Q: The target is GH25086 from Drosophila, possibly a single domain of it: MRTTRNYCNDKKLKNLVTFPEITIGQGKLKYIIAKVFVHDESEQSKIVIRGVPRVKYHFDVYDQLQKEASAQDLCTECLGGGQMVHDNDKKYIKIYGRLQRLGKADHLETREILRANSQYAAYNIDAESIGMDI

The starting binder is a nanobody, numbered sequentially along its chain: QVQLVESGGGLVQPGGSLRLSCAASGIDISNGIVGWYRQAPGKQRELVARSFKYPSTKYADSVKGRFTISRDNDKSTVYLQMNSLKPEDTAVYYCNIIGRVASTGSVEESWGQGTQVTVSS

The two are predicted to dock like this:
């Protein structure tokens, strides 16, 4: 039984569901948190986390996400970022730092998204309050 | 094999309430888009409510404030709480899930067979 949605939007919704929620490297990372959505269906969205080691700027992390999303016909909105330490051996993640140009991250939100993922459910996750002015 | 089994429909008086359930097997609702559609006689199927993992839920304007979509990931079940029902809500209600199918690993769209809701005095 068919819906009234057009075929292109059906494929984009499947792409949105498939799109990886969390992709973080090991060690000391620059991280971002962003909204990913179908352009014409912005009420349907996913929050994603990306953390990359040894990059010069947080913008480089967001640029990589935008390219990844664009390849799947998805749009993004950067919600913020910071610093992250990911130690898989100790099952430990620390989320901290301040990001001036990509928006204000809520590190508590990032922590809860990580905790909800089965890969990180047993991790010790420390999230600092963001020292950003309101 | 994906199965979506709706229940909870029936006859109710105007102003009453019903709770629809959709028990899903073979497809992941935790990371999926879940929704309810309805089709009244002589009308096209329309979106009633759709929810994704985060952050927002979409409702048809005609049901905002009266209907609530929810899910229980542990029970693999999607719900539609329908309050303050009106005769205009009379329709067959269909569960819809876009999610990862356990047997194939692919993300697919699946539909239930529908449950009748009739609001009449």
């Amino acid at each position: 039984m068919r819906t009234t949605r057009n075929y292109c939007n059906d494929k984009k919704l499947k792409n949105l569901v498939t799109f990886p929620e969390i992709t973080i490297g090991q060690g000391k990372l620059k991280y971002i948190i962003a909204k990913v959505f179908v352009h014409d269906e912005s009420e349907q969205s996913k929050i994603v986390i990306r953390g990359v080691p040894r990059v010069k700027y947080h913008f480089d992390v967001y640029d990589q996400l935008q390219k990844e999303a664009s390849a799947q016909d998805l749009c993004t909105e950067c919600l913020g970022g910071g610093q992250m330490v990911h130690d898989n051996d100790k099952k430990y993640i620390k989320i901290y730092g301040r990001l001036q140009r990509l928006g204000k991250a809520d590190h508590l939100e990032t922590r809860e998204i990580l905790r909800a993922n089965s890969q990180y459910a047993a991790y010790n996750i420390d999230a600092e309050s963001i020292g950003m002015d309101i | 094999q994906v199965q979506l089994v709706e229940s909870g429909g029936g006859l109710v008086q105007p102003g009453g309430s019903l709770r629809l359930s959709c028990a899903a097997s073979g497809i992941d609702i935790s990371n999926g888009i879940v929704g309810w559609y309805r089709q009244a006689p002589g009308k096209q199927r329309e979106l009633v409510a759709r929810s994704f993992k985060y952050p927002s839920t979409k409702y048809a304007d005609s049901v905002k404030g009266r209907f609530t979509i929810s899910r229980d990931n542990d029970k693999s079940t999607v719900y539609l709480q329908m309050n303050s029902l009106k005769p205009e809500d009379t329709a067959v209600y269909y569960c819809n899930i876009i999610g990862r199918v356990a047997s194939t690993g692919s993300v697919e769209e699946s539909w239930g067979q529908g449950t009748q809701v009739t609001v009449s005095s």

A: Every structure and change in binding described here is a computational prediction rather than an experimental observation.

Q: What does I98P do in the binder's CDR3?

A: It makes a much poorer predicted binder. I98 lies against L13, K14 and V17 on a target helix, and with proline there the nanobody has no reliable placement. Proline offers less hydrophobic reach and restricts the backbone, and either could be responsible. The starting design remains the current lead.

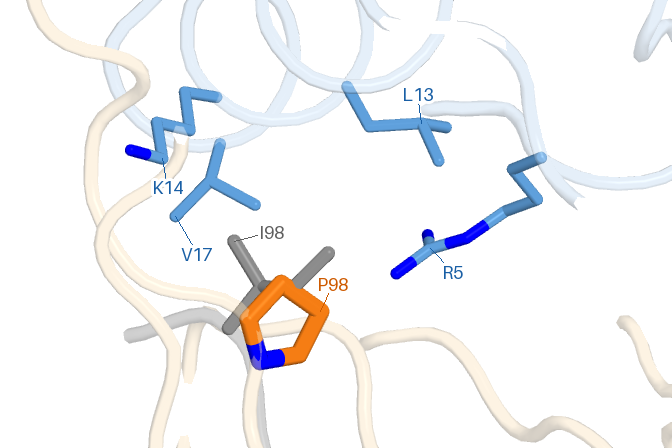
I98P overlaid on the earlier design's pose, with the old side chain in gray, the new one in orange and target residues R5, L13, K14 and V17 in blue. The close-ups each come from a single predicted structure, whose polar contacts are dashed; a bond that most other predictions lack is treated as absent in the text.

Q: And G99W, next door?

A: The modelled interaction gets far weaker. G99 only grazes the target's V17, and the mutant has no dependable binding pose. Tryptophan may simply be too large for the space.

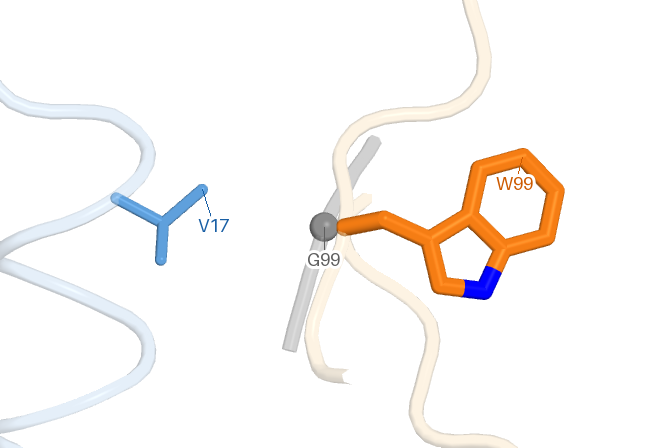
G99W beside the target's V17.

Q: What about N31L/P55Q, in CDR1 and CDR2?

A: The pair is predicted to impair binding severely. The binder's N31 just brushes target V17, as P55 does target S45, and the mutated complex is too uncertain to interpret. Those light contacts don't explain the loss, and neither edit can be singled out.

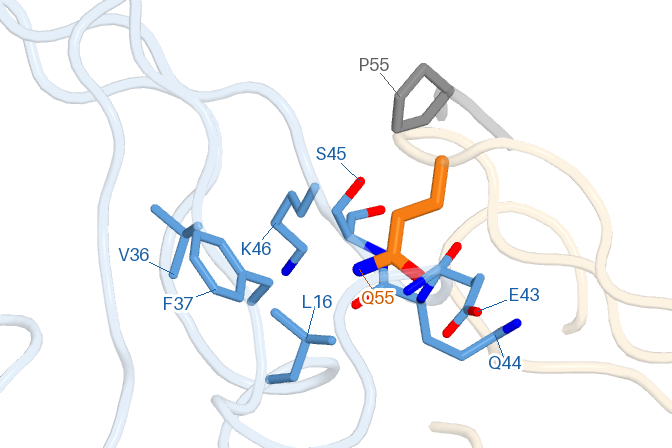
P55Q overlaid on the earlier design's pose, with the target's L16 and E43 through K46 among the residues drawn.

Q: How does R100Y fare in CDR3?

A: Predicted binding is about the same. R100 hardly reaches the target's T18, and tyrosine finds no consistent partner. A salt bridge between binder E108 and target K14 disappears at little apparent cost. The edit is not kept.

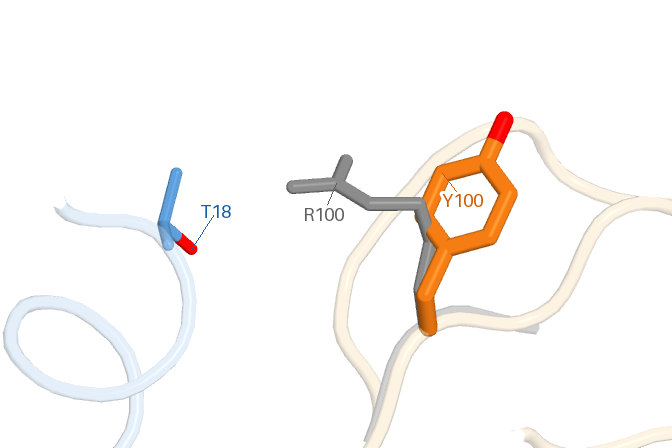
R100Y near the target's T18.

Q: What happens with G32R in CDR1?

A: This mutant is a far poorer predicted binder. G32 skims the target's V17, and with arginine no trustworthy pose emerges. A long, charged side chain may fit badly by that hydrophobic spot, or the loop may need glycine's flexibility.

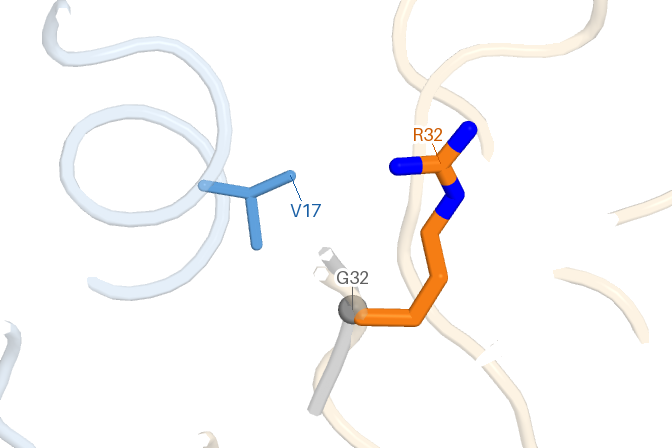
G32R next to the target's V17.

Q: What about I33F/E109T, in CDR1 and CDR3?

A: The modelled interaction gets stronger, and this mutant becomes the current lead. I33 rests on the target's L13 and V17; the broader phenylalanine ring keeps them and also reaches L16 and Q44. Binder E109 forms a salt bridge with target R5 but sits near the equally negative D10. Threonine gives up the bridge and hydrogen-bonds to D10 instead.

Elsewhere, binder R50 is no longer close to the like-charged target R5, though it also loses its packing on target Q44, and binder K58 leaves target E43. Fuller hydrophobic coverage and less repulsion are both plausible reasons, but the credit belongs to the pair.

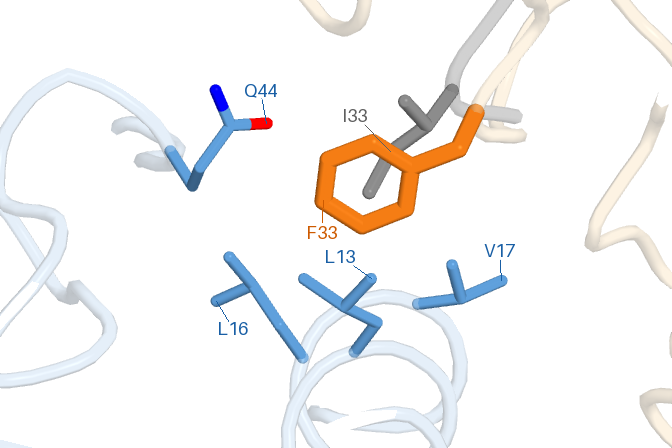
I33F with the target's L13, L16, V17 and Q44.

Q: On that background, what does R100Q do?

A: It leaves predicted binding essentially unchanged and is set aside. Like tyrosine, glutamine makes no lasting contact where arginine grazes the target's T18. This position seems to contribute little.

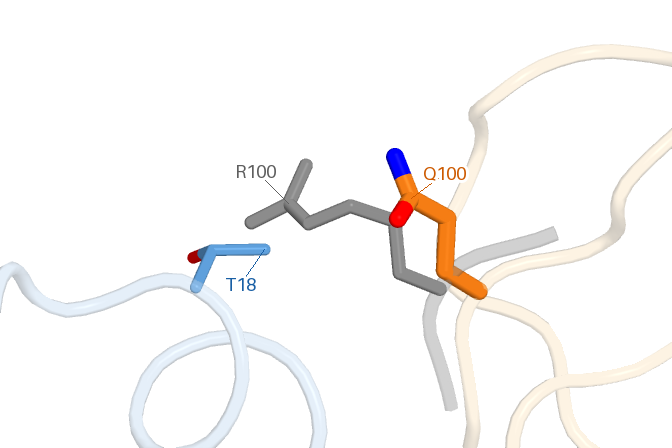
R100Q near the target's T18.

Q: And R50Y in CDR2?

A: It is predicted to impair binding. R50 forms a salt bridge with E41 in a target loop. Tyrosine instead hydrogen-bonds to the backbone of target E43 and lies against E43 and Q44. Binder K58 and I98 pick up target E43 and V17, respectively, but binder F33 loses target L16, V17 and Q44. The new contacts apparently don't repay the lost charge pair and the disturbed phenylalanine, so R50 stays.

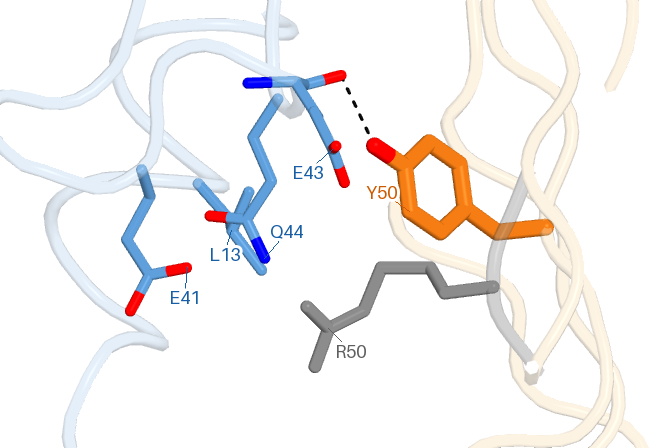
R50Y with the target's L13, E41, E43 and Q44.

Q: What comes of K53L, also in CDR2?

A: The mutant is a better predicted binder and takes over as the current lead. Lysine's salt bridge with target E21 gives way to leucine packing against K46 on a target strand, presumably along its hydrocarbon stem. Target Q44 also gains hydrogen bonds from binder R50 and contact with binder F52, while binder S56 loses a hydrogen bond to the backbone of target E43. An exposed salt bridge can be worth little in water, and closer seating of CDR2 may be worth more.

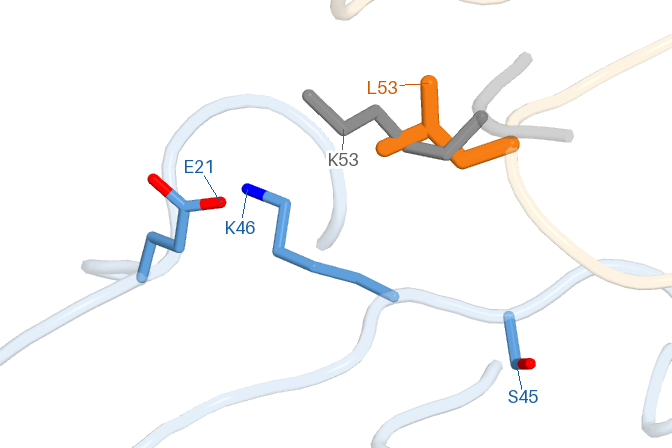
K53L with the target's E21, S45 and K46.

Q: How about V107I in CDR3?

A: The modelled interaction gets weaker, so valine stays. Both side chains touch the target's K14, V17 and T18. Farther away, binder S56 regains its bond to the target E43 backbone, but target Q44 loses its hydrogen bonds with binder R50 and its contact with F52. The extra carbon may nudge the nanobody out of position, though the local contacts show no cause.

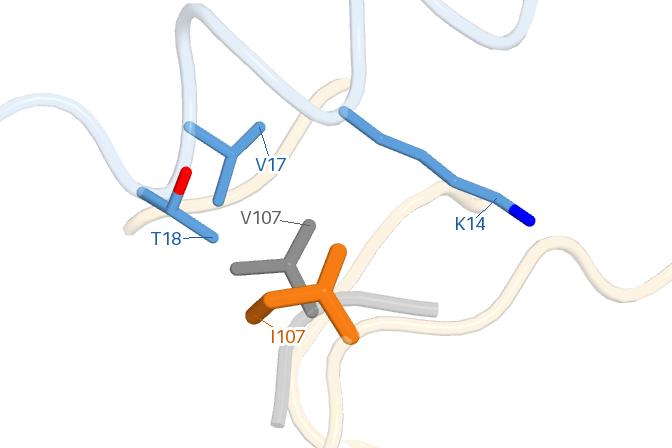
V107I with the target's K14, V17 and T18.

Q: What does G99A do?

A: Predicted binding holds about level, and the edit is not adopted. Alanine skims the target's V17 just as glycine does. Binder S56 gains a hydrogen bond to the target E43 backbone, while binder Y54 loses a backbone bond with target S45. Alongside G99W, this suggests room for a methyl group but not a large ring.

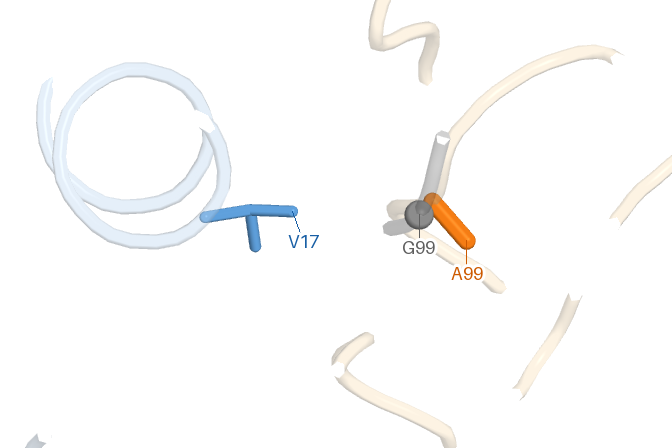
G99A beside the target's V17.

Q: What about R50N/T109E?

A: Together they are predicted to impair binding heavily. In the current lead, R50 touches target L13, pairs with E41 and hydrogen-bonds to Q44, while binder T109 hydrogen-bonds to target D10. The mutant has no credible pose. Asparagine is shorter and uncharged, and glutamate puts a negative charge back near D10, so either edit could contribute.

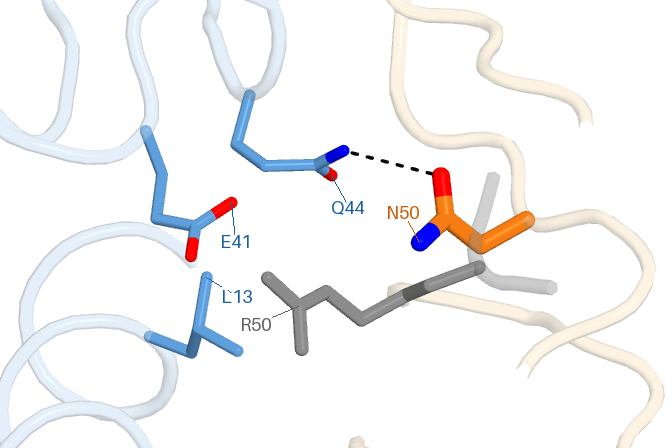
R50N with the target's L13, E41 and Q44.

Q: And S56Y/T109R?

A: This is a much poorer predicted binder. Binder S56 has a backbone hydrogen bond with target E43, whereas tyrosine leans on the target's K35, E43 and S45. Arginine at binder position 109 turns the hydrogen bond with target D10 into a salt bridge, but comes close to the positive target R2. Binder R50 and F52 also lose their hold on target Q44. Repulsion or added bulk could be at fault; the pairing leaves that open.

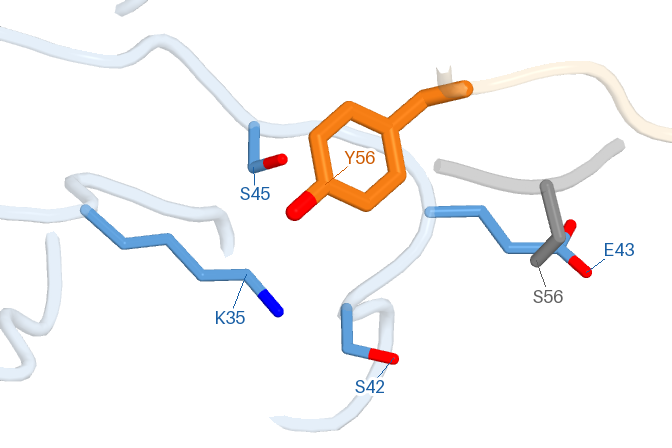
S56Y with the target's K35, S42, E43 and S45.

Q: What does P55T do in CDR2?

A: It is predicted to improve binding, making this mutant the current lead. Proline here rests on the target's E43, while threonine settles against Q44 and S45, and binder S56 gains a backbone hydrogen bond to target Q44. In exchange, binder F52 loses target V17, and binder Y54 loses target I47 and its backbone bond with S45. Removing proline's ring may let CDR2 follow the target loop more closely.

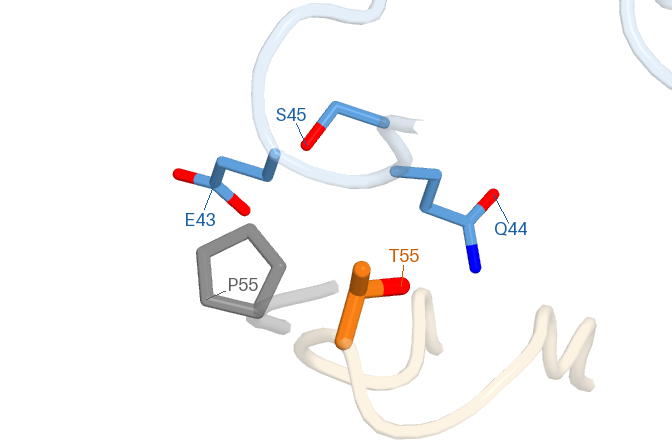
P55T with the target's E43, Q44 and S45.

Q: How does L53R compare?

A: The modelled interaction gets weaker. Arginine trades leucine's packing on target K46 for a salt bridge with target E21, the partner lysine uses. Target Q44 loses a hydrogen bond with binder R50 and its contact with F52. Again, reaching for E21 seems to come at the expense of the fit around Q44.

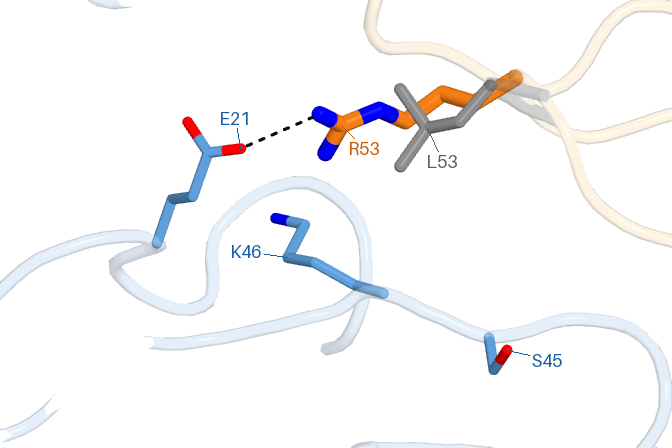
L53R with the target's E21, S45 and K46.

Q: And L53T?

A: It gives a poorer predicted binder, so leucine stays. Threonine loses target K46 and only brushes S45. Binder T55 slips off target Q44, although binder F52 regains target V17 and binder S56 bonds to the target E43 backbone. Being uncharged is apparently not enough at position 53; leucine's nonpolar reach seems to matter.

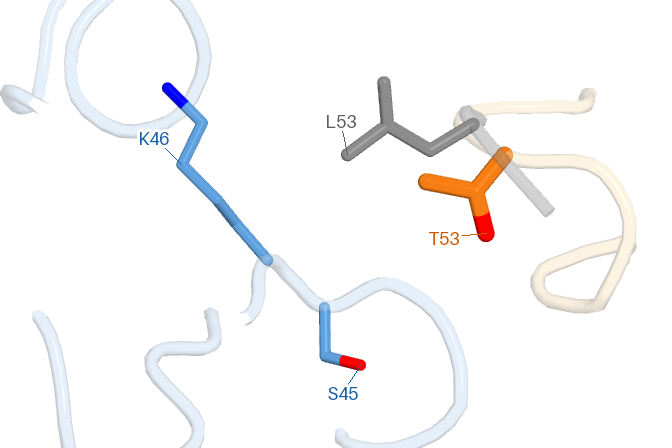
L53T with the target's S45 and K46.

Q: What happens with G32M?

A: It is predicted to impair binding sharply. Glycine grazes the target's V17, but methionine makes no stable target contact. Binder F52 picks up V17, while it and R50 lose their interactions with target Q44. Since neutral methionine and charged arginine both fare badly, size or backbone shape is a likelier explanation than charge.

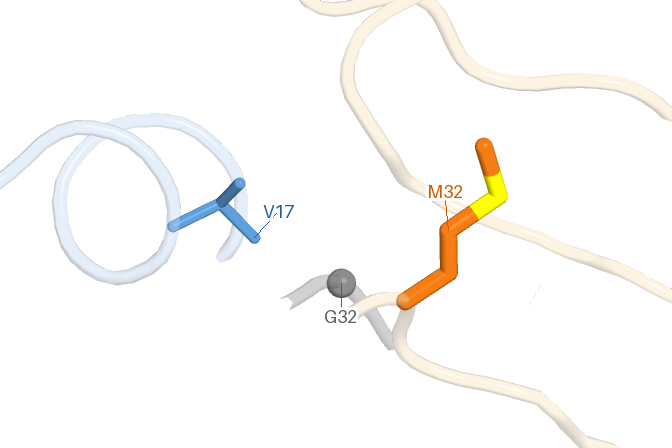
G32M next to the target's V17.

Q: What about L53K/T109S?

A: The modelled interaction gets much weaker, and the current lead stands. Lysine returns to target E21 and abandons K46. Serine keeps the hydrogen bond to target D10 but lacks threonine's methyl group and its packing there. Binder F52 loses target Q44, and binder T55 loses target Q44 and S45. The lysine fits the earlier pattern at position 53, but serine's share of the loss cannot be separated.

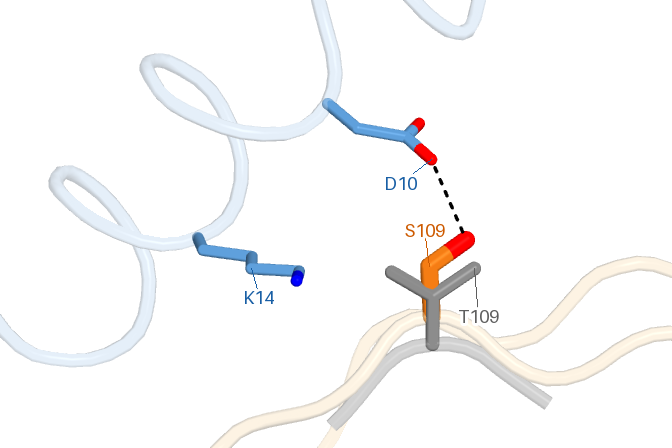
T109S with the target's D10 and K14.

Q: Which design is best overall?

A: The one carrying I33F/K53L/P55T/E109T, a far better predicted binder than the start, with a confidently modelled interface: QVQLVESGGGLVQPGGSLRLSCAASGIDISNGFVGWYRQAPGKQRELVARSFLYTSTKYADSVKGRFTISRDNDKSTVYLQMNSLKPEDTAVYYCNIIGRVASTGSVETSWGQGTQVTVSS

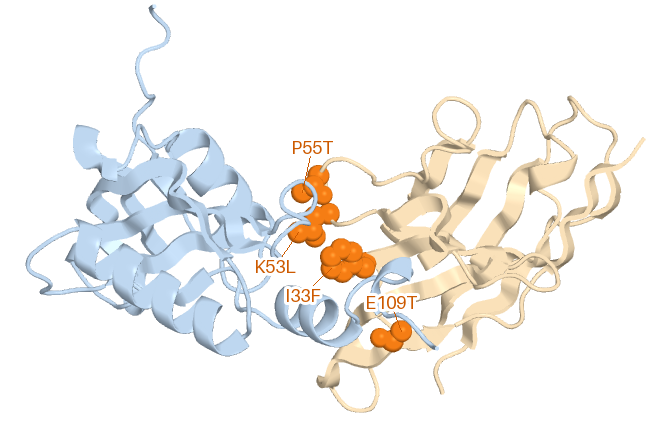
The whole final complex, with the target in pale blue, the binder in pale orange and the side chains that differ from the start as orange spheres.

Q: What does this target want from a binder?

A: The predictions favor hydrophobic cover for the target's helical L13, K14, L16, V17 and T18, supplied by binder F33, I98 and V107, with F52 spanning from L16 to the target's Q44, S45 and K46. Near target D10 they favor a small, neutral hydrogen-bonding residue such as binder T109, although its benefit appears only together with F33.

Along the target loop, they favor positive charge facing E41, from binder R50 and K58, and a close fit around Q44 from binder R50, F52, T55 and S56. Binder position 53 does best with leucine against target K46, rather than a shorter polar residue or a positive one paired with target E21.

On the binder, the predictions argue against replacing G32 or R50, a large ring at 99, proline at 98 and even slightly more bulk at 107, while position 100 tolerates the changes tried. A new salt bridge or extra side-chain volume is not expected to help if it loosens the fit around the target's Q44.